Scientist: The target is a serine-protein kinase from Bacteroidales.

Target sequence: MRYQNHLTLPNDVQEVPQLNAFVDEVCETAGLDMSTTMKINLAIEEAVVNVMNYAYPNGKGDVDIDAQINDEHLKFVISDSGTPFDPTVKAEVDTTLSAEQRSIGGLGIHLIRQIMDTINYERVDNKNLLTLSKIITKK

Starting minibinder: SIAEERERIARRIIFQFASAFVLEILDNPDSSEEELQRIVDKYRQRLIDHGLSVSKLDFFARVLMQ

Modelled complex:
Amino acid sequence: MRYQNHLTLPNDVQEVPQLNAFVDEVCETAGLDMSTTMKINLAIEEAVVNVMNYAYPNGKGDVDIDAQINDEHLKFVISDSGTPFDPTVKAEVDTTLSAEQRSIGGLGIHLIRQIMDTINYERVDNKNLLTLSKIITKK
Amino acid sequence: SIAEERERIARRIIFQFASAFVLEILDNPDSSEEELQRIVDKYRQRLIDHGLSVSKLDFFARVLMQ
Repeated sequence: MRYQNHLTLPNDVQEVPQLNAFVDEVCETAGLDMSTTMKINLAIEEAVVNVMNYAYPNGKGDVDIDAQINDEHLKFVISDSGTPFDPTVKAEVDTTLSAEQRSIGGLGIHLIRQIMDTINYERVDNKNLLTLSKIITKK
Repeated sequence: SIAEERERIARRIIFQFASAFVLEILDNPDSSEEELQRIVDKYRQRLIDHGLSVSKLDFFARVLMQ
């Protein structure tokens, strides 16, 4: 394990600038270019904002973002203690639809899948865990 | 407050349009610069029509089309 870092945010979308800065720092440490960094930031923002909006329907809670970099992968684990919610369930909608038509009906998971190489959801110990990874080819 | 809720809604809509723009670019990797500019202009106009900031979209377009 070459690098790891952690961020905890309250479930408030006003915290998104802090998330963006955290992801930028992680991607810079991984040596990623601006285009890739921007795309990953977009994917991570989508995943985290979903938690902020839906995991705690009756109250307040935290979202935790754990980042790990090794020689081959950049990994983000996004976790919350909210109600169970698997954001990957709606992803396999009709592929004949245009991107514009998909944007009406829940664009977020499609965007994440186009940017990240793997996505995995688990419900463990009363936590939602969403793992997003990107293959990084250094040098 | 009503002002805070309007800002939250606006940020969500801006993000949704910027995300749709990025996805359309990713879905059309062989597009010419002219075609990419038309995609940018389409989403930019939608934001303008909603009275919303275009700055996030313009940033994404600059980075993706460099």

All structures and binding effects here are computed, and none has been tested experimentally.

What do the binder swaps R8->A + F15->Y + S19->V + F60->S do in the first trial?

Colleague: They are predicted to be strongly deleterious. Originally, binder R8 rests against target V13, F15 against L42, E45 and E46, and F60 against M38 and L42, while S19 grazes L42 and L111. The variant has no reliable pose, and no single swap can be blamed.

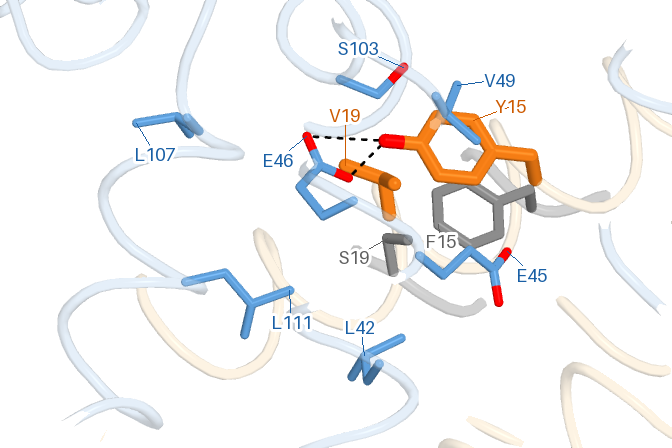
F15->Y + S19->V near target L42, E45, E46 and L111, with old side chains gray, new ones orange and target residues blue. The close-ups each come from a single predicted structure, whose polar contacts are dashed; the description keeps to bonds found in a majority of the models.

Scientist: What about V63->I, in helix 3?

Colleague: That is predicted to be neutral, so the baseline stays. Isoleucine meets target M34, S35 and M38 just as valine does, and its extra carbon finds no new partner.

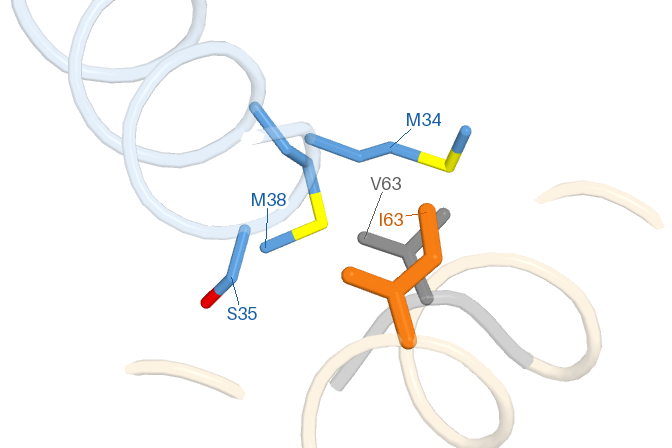
V63->I beside target M34, S35 and M38.

Scientist: And R12->K + V63->A + L64->Y?

Colleague: Predicted affinity is far lower, and the binder cannot be placed with confidence. Its R12 has no stable partner in the baseline, whereas V63 and L64 together cover target M34, S35, M38 and K39. Shrinking one while enlarging the other may spoil that fit.

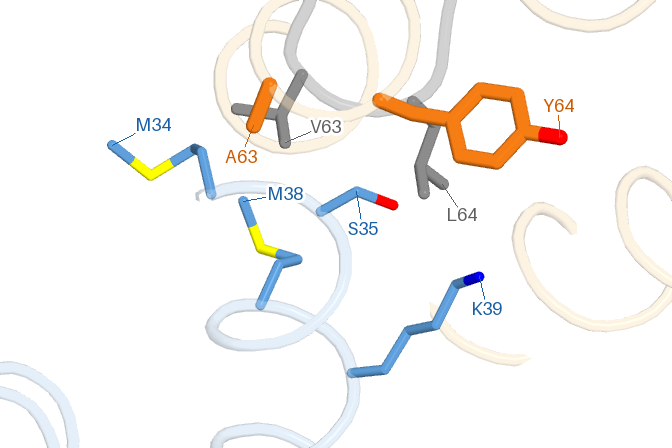
V63->A + L64->Y with target M34, S35, M38 and K39.

Scientist: How does F60->K fare?

Colleague: It is computed to be highly unfavorable. The phenylalanine lies against target M38 and L42, and with lysine no dependable pose emerges. That patch may tolerate a positive charge poorly.

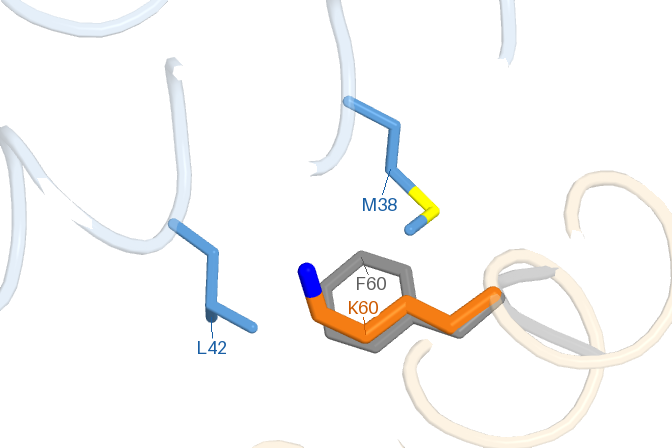
F60->K, overlaid on the baseline pose, by target M38 and L42.

Scientist: And F60->D, at the same position?

Colleague: This is predicted to be beneficial and becomes the baseline. Aspartate keeps the contact with target M38 and gives up L42, so the ring is dispensable. A negative charge might suit the surroundings of target K39 better than a positive one, but no salt bridge appears to confirm that.

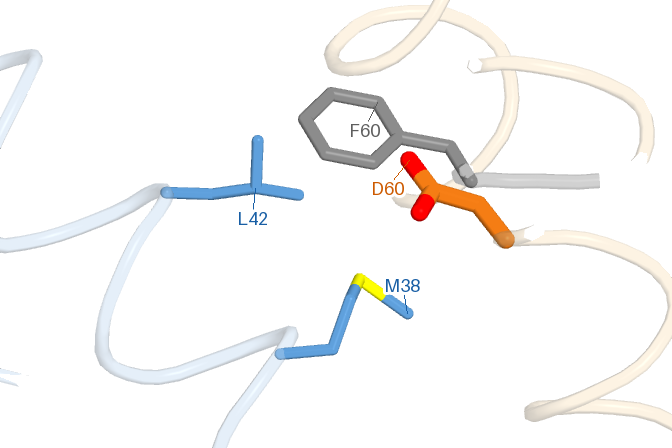
F60->D by target M38 and L42.

Scientist: What happens with R46->P, in helix 2?

Colleague: It is expected to be a much weaker binder. The arginine has no lasting target contact; the proline meets target H110, but in a different pose. Proline lacks the backbone hydrogen-bond donor a helix uses, so it may distort the scaffold.

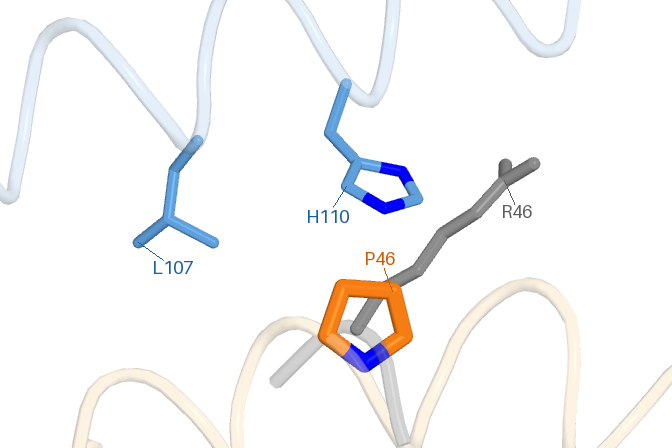
R46->P near target L107 and H110, with the old binder overlaid on the new pose.

Scientist: How about F15->L + S19->N + L26->F, all in helix 1?

Colleague: Together they are computed to be very unfavorable. In the baseline, F15 spans target L42, E45 and E46, S19 brushes L42 and L111, and L26 meets Q114. Asparagine may be awkward between those leucines, but the new placement is uncertain and the swaps are not separated.

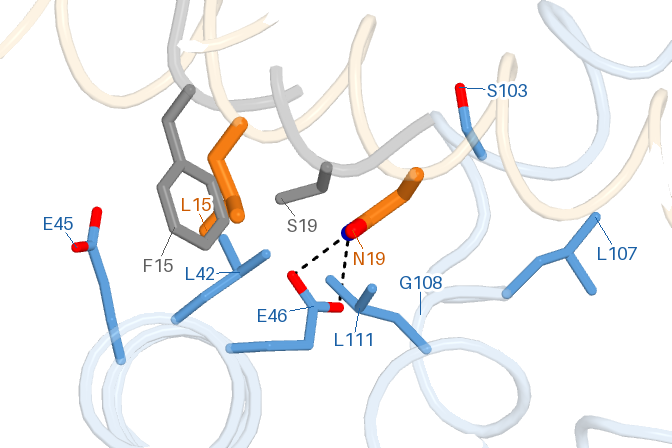
F15->L + S19->N among target L42, E45, E46 and L111.

Scientist: And R11->Y + A20->M + L23->S + L26->V?

Colleague: Predicted affinity is much lower, with no trustworthy pose. Binder R11 normally hydrogen-bonds to target N20 and forms a salt bridge with E45, while A20 meets target A99, L23 lies against H110, L111 and Q114, and L26 against Q114. Losing both the charge and the leucine bulk plausibly hurts.

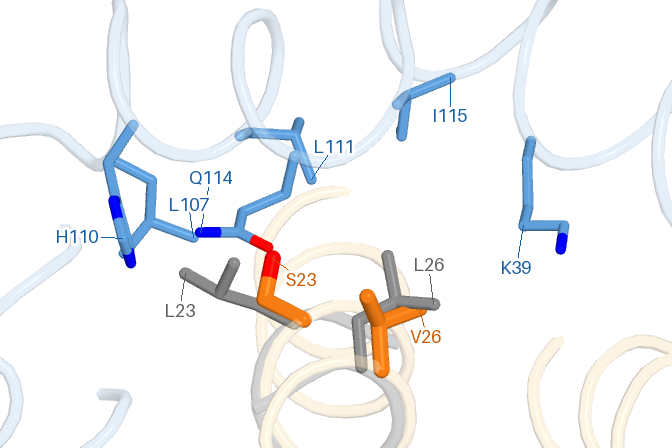
L23->S + L26->V, overlaid on the baseline pose, near target H110, L111 and Q114.

Scientist: What does L26->M do alone?

Colleague: It is computed to be favorable and is carried forward. Leucine contacts target Q114; methionine keeps that and adds K39. Its longer, unbranched side chain probably reaches more easily between these two target helices.

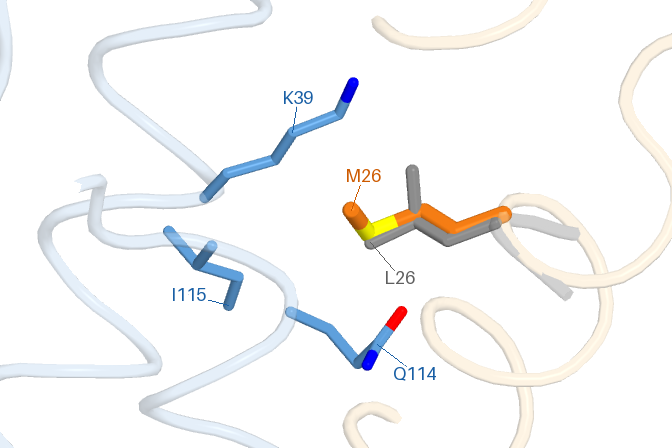
L26->M with target K39, Q114 and I115.

Scientist: What of R11->P + Y43->R + D60->L + V63->K?

Colleague: That set is predicted to be severely deleterious. Beforehand, binder R11 only skims target V16 and P17, Y43 has no steady partner, D60 meets target M38, and V63 meets M34 and S35. Afterward the pose is unresolved. A proline in helix 1 and a lysine beside methionine are both possible causes.

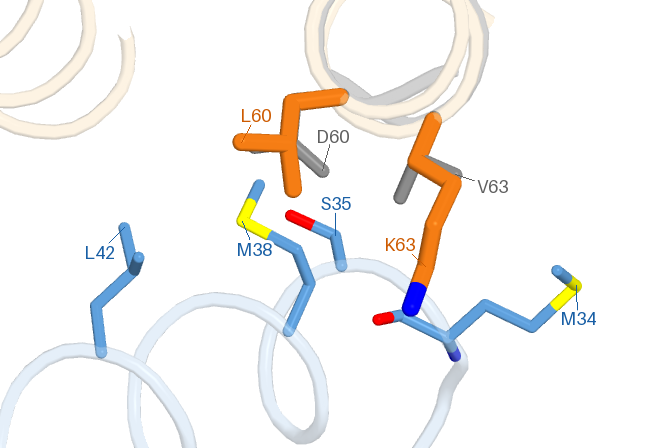
V63->K + D60->L, overlaid on the baseline pose, by target M34, S35, M38 and L42.

Scientist: And L64->W?

Colleague: A far weaker binder is expected. Leucine sits against target M38, and the tryptophan variant finds no convincing placement. The double ring may be too large for this spot.

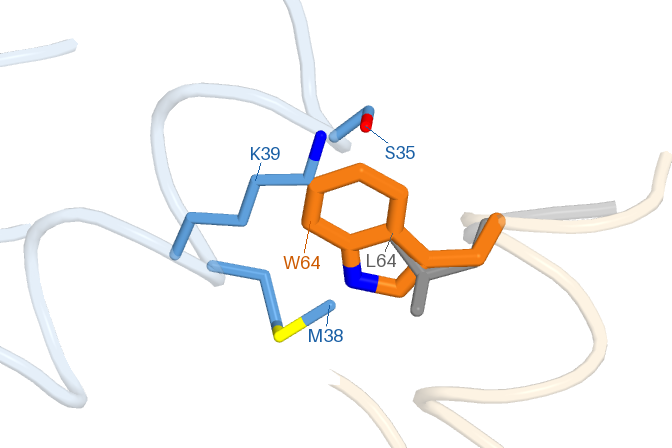
L64->W, overlaid on the baseline pose, beside target S35, M38 and K39.

Scientist: How does R12->Y turn out?

Colleague: Predicted affinity is sharply lower. In this baseline, binder R12 forms a salt bridge with target E46. Uncharged tyrosine cannot replace that pairing, which may be why the pose becomes unreliable.

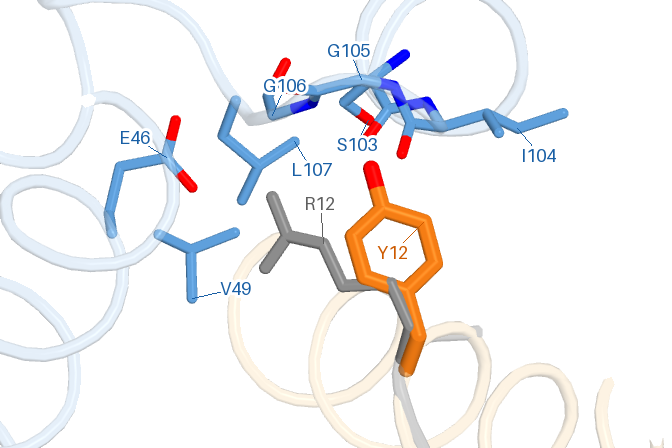
R12->Y, overlaid on the baseline pose, near target E46, V49 and I104.

Scientist: What about A18->V + L36->Q + F59->Y?

Colleague: The trio is predicted to be beneficial, and all three join the baseline. Valine gains a light touch on target L42, position 36 still has no stable contact, and tyrosine grazes target M34 as phenylalanine does. Binder R11 also regains its salt bridge with target E45. A subtle repositioning is possible, but no swap can take the credit alone.

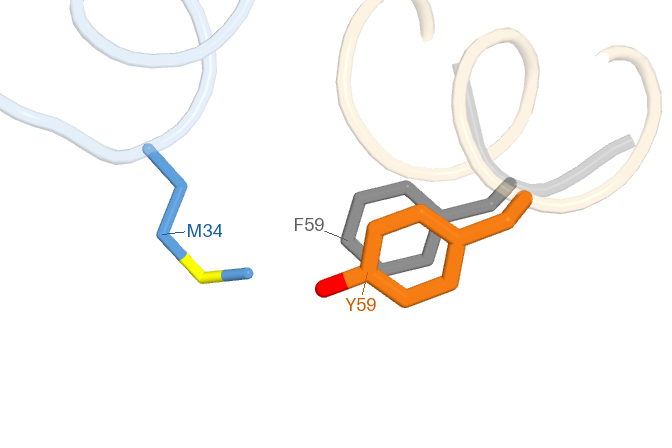
F59->Y beside target M34.

Scientist: And R12->E + F15->R + Q16->L + D27->L?

Colleague: This trial is computed to be strongly unfavorable. Binder E12 loses the bridge to target E46 and only brushes V49 and N53. Binder R15 takes over that bridge and contacts target E45 and V49, but leaves L42. Position 16 loses its faint touch on target S103 and I104, while L27 settles against Q114.

Elsewhere, binder V22 replaces S19 against target L111, and R11 loses both N20 and E45. Putting a negative charge near the target's glutamates plausibly upsets this polar network.

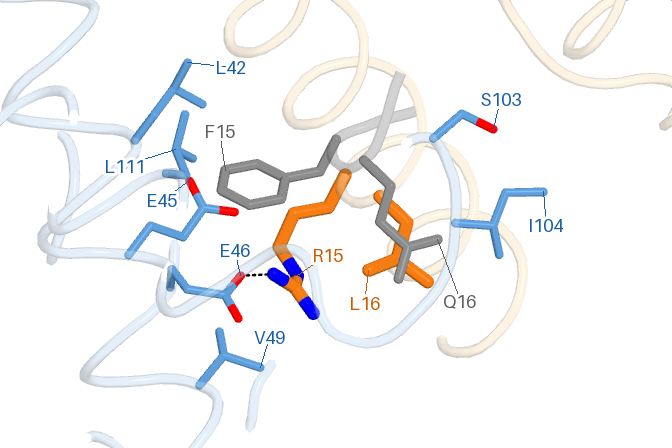
F15->R + Q16->L near target L42, E45, E46, V49 and I104.

Scientist: What comes of F15->V + D27->L + L57->F + M65->L?

Colleague: Predicted affinity is higher, making this the baseline. Valine only skims target L42 and E45, where phenylalanine lies against both and E46. Leucine 27 turns a glancing contact with target Q114 into a close one. Positions 57 and 65 have no steady partner before or after.

Binder R8 shifts from target V13 to Q14, R12 adds a bridge to target E45, and V18 closes onto target L42. A smaller residue 15 may let its neighbors approach, though that swap is not isolated.

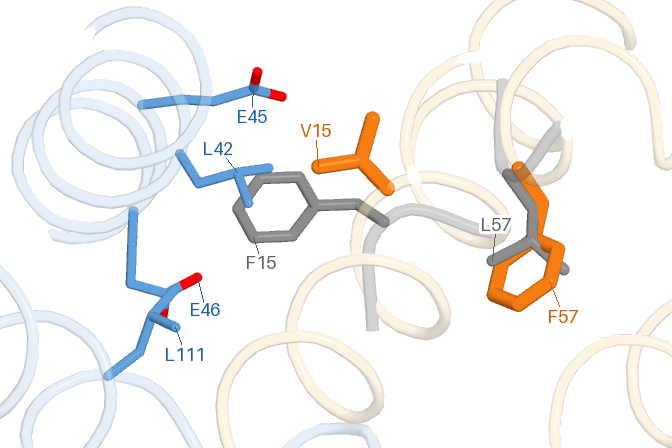
F15->V + L57->F with target L42, E45, E46 and L111.

Scientist: And R12->N?

Colleague: It is predicted to be deleterious. Arginine bridges target E45 and E46 and lies along V49, whereas asparagine merely grazes V13 and E45. Binder V22 also loses target K39. The short, neutral side chain seems to lack the reach and charge this site favors.

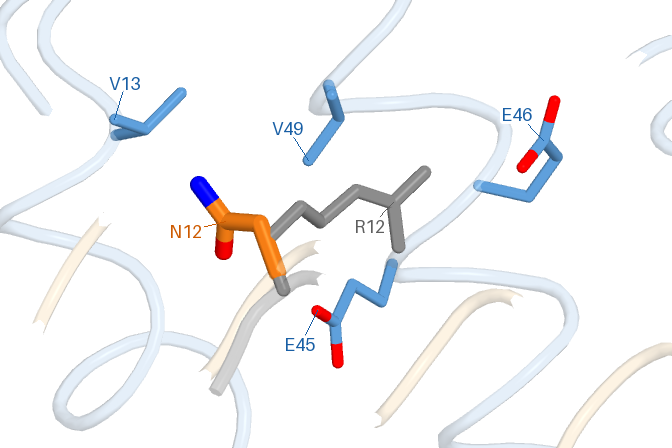
R12->N near target V13, E45, E46 and V49.

Scientist: How about R8->N + R11->N + M26->F?

Colleague: That is expected to be a much weaker binder. Position 8 keeps target Q14, and position 26 keeps K39, Q114 and I115, but binder N11 loses the bonds to target N20 and E45. Binder R12 also loses its E45 bridge, and L23 leaves target H110 and L111, although V15 moves against E45. The contacts point toward R11->N without isolating it.

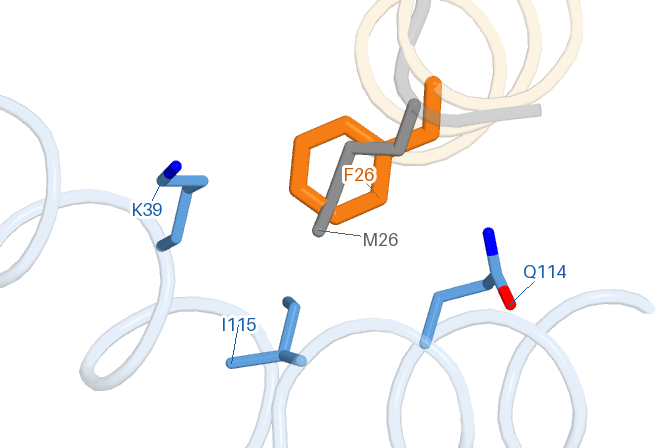
M26->F with target K39, Q114 and I115.

Scientist: Which design is best overall?

Colleague: The one carrying F15->V + A18->V + L26->M + D27->L + L36->Q + L57->F + F59->Y + F60->D + M65->L. Its predicted affinity is far higher than the starting design's, and its interface is modeled with confidence.

Final sequence: SIAEERERIARRIIVQFVSAFVLEIMLNPDSSEEEQQRIVDKYRQRLIDHGLSVSKFDYDARVLLQ

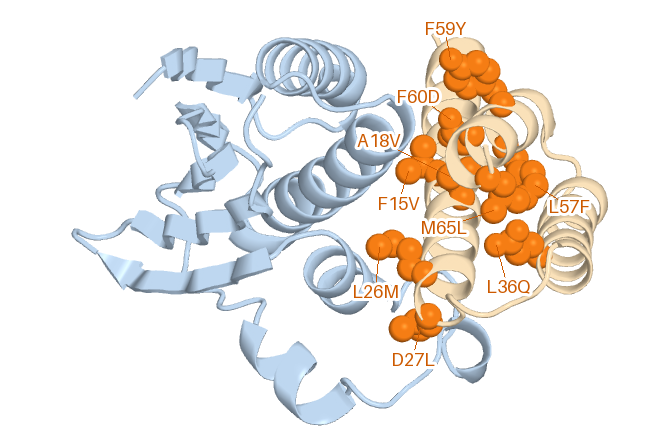
The final complex, with the target pale blue, the binder pale orange and changed side chains as orange spheres.

Scientist: So what does this target want from a binder?

Colleague: The predictions favor a helix 1 with a charged stretch followed by a largely nonpolar face. Arginines at binder positions 11 and 12 engage target N20, E45 and E46, with single swaps supporting R12 most directly. Further along, binder V18 and V22 cover target L42, small S19 meets L111, and L23, flexible M26 and L27 line the target helix around Q114. Binder Q16 and F17 rest on target loop residue I104.

On helix 3, they favor aspartate at 60, valine or isoleucine at 63, and leucine at 64, facing target M34, S35, M38 and K39. They disfavor removing the arginines at 11 and 12, lysine at 60, tryptophan at 64, and proline within a helix. More bulk is no guarantee of a gain, since the best predicted design gives up the interface phenylalanines at both 15 and 60.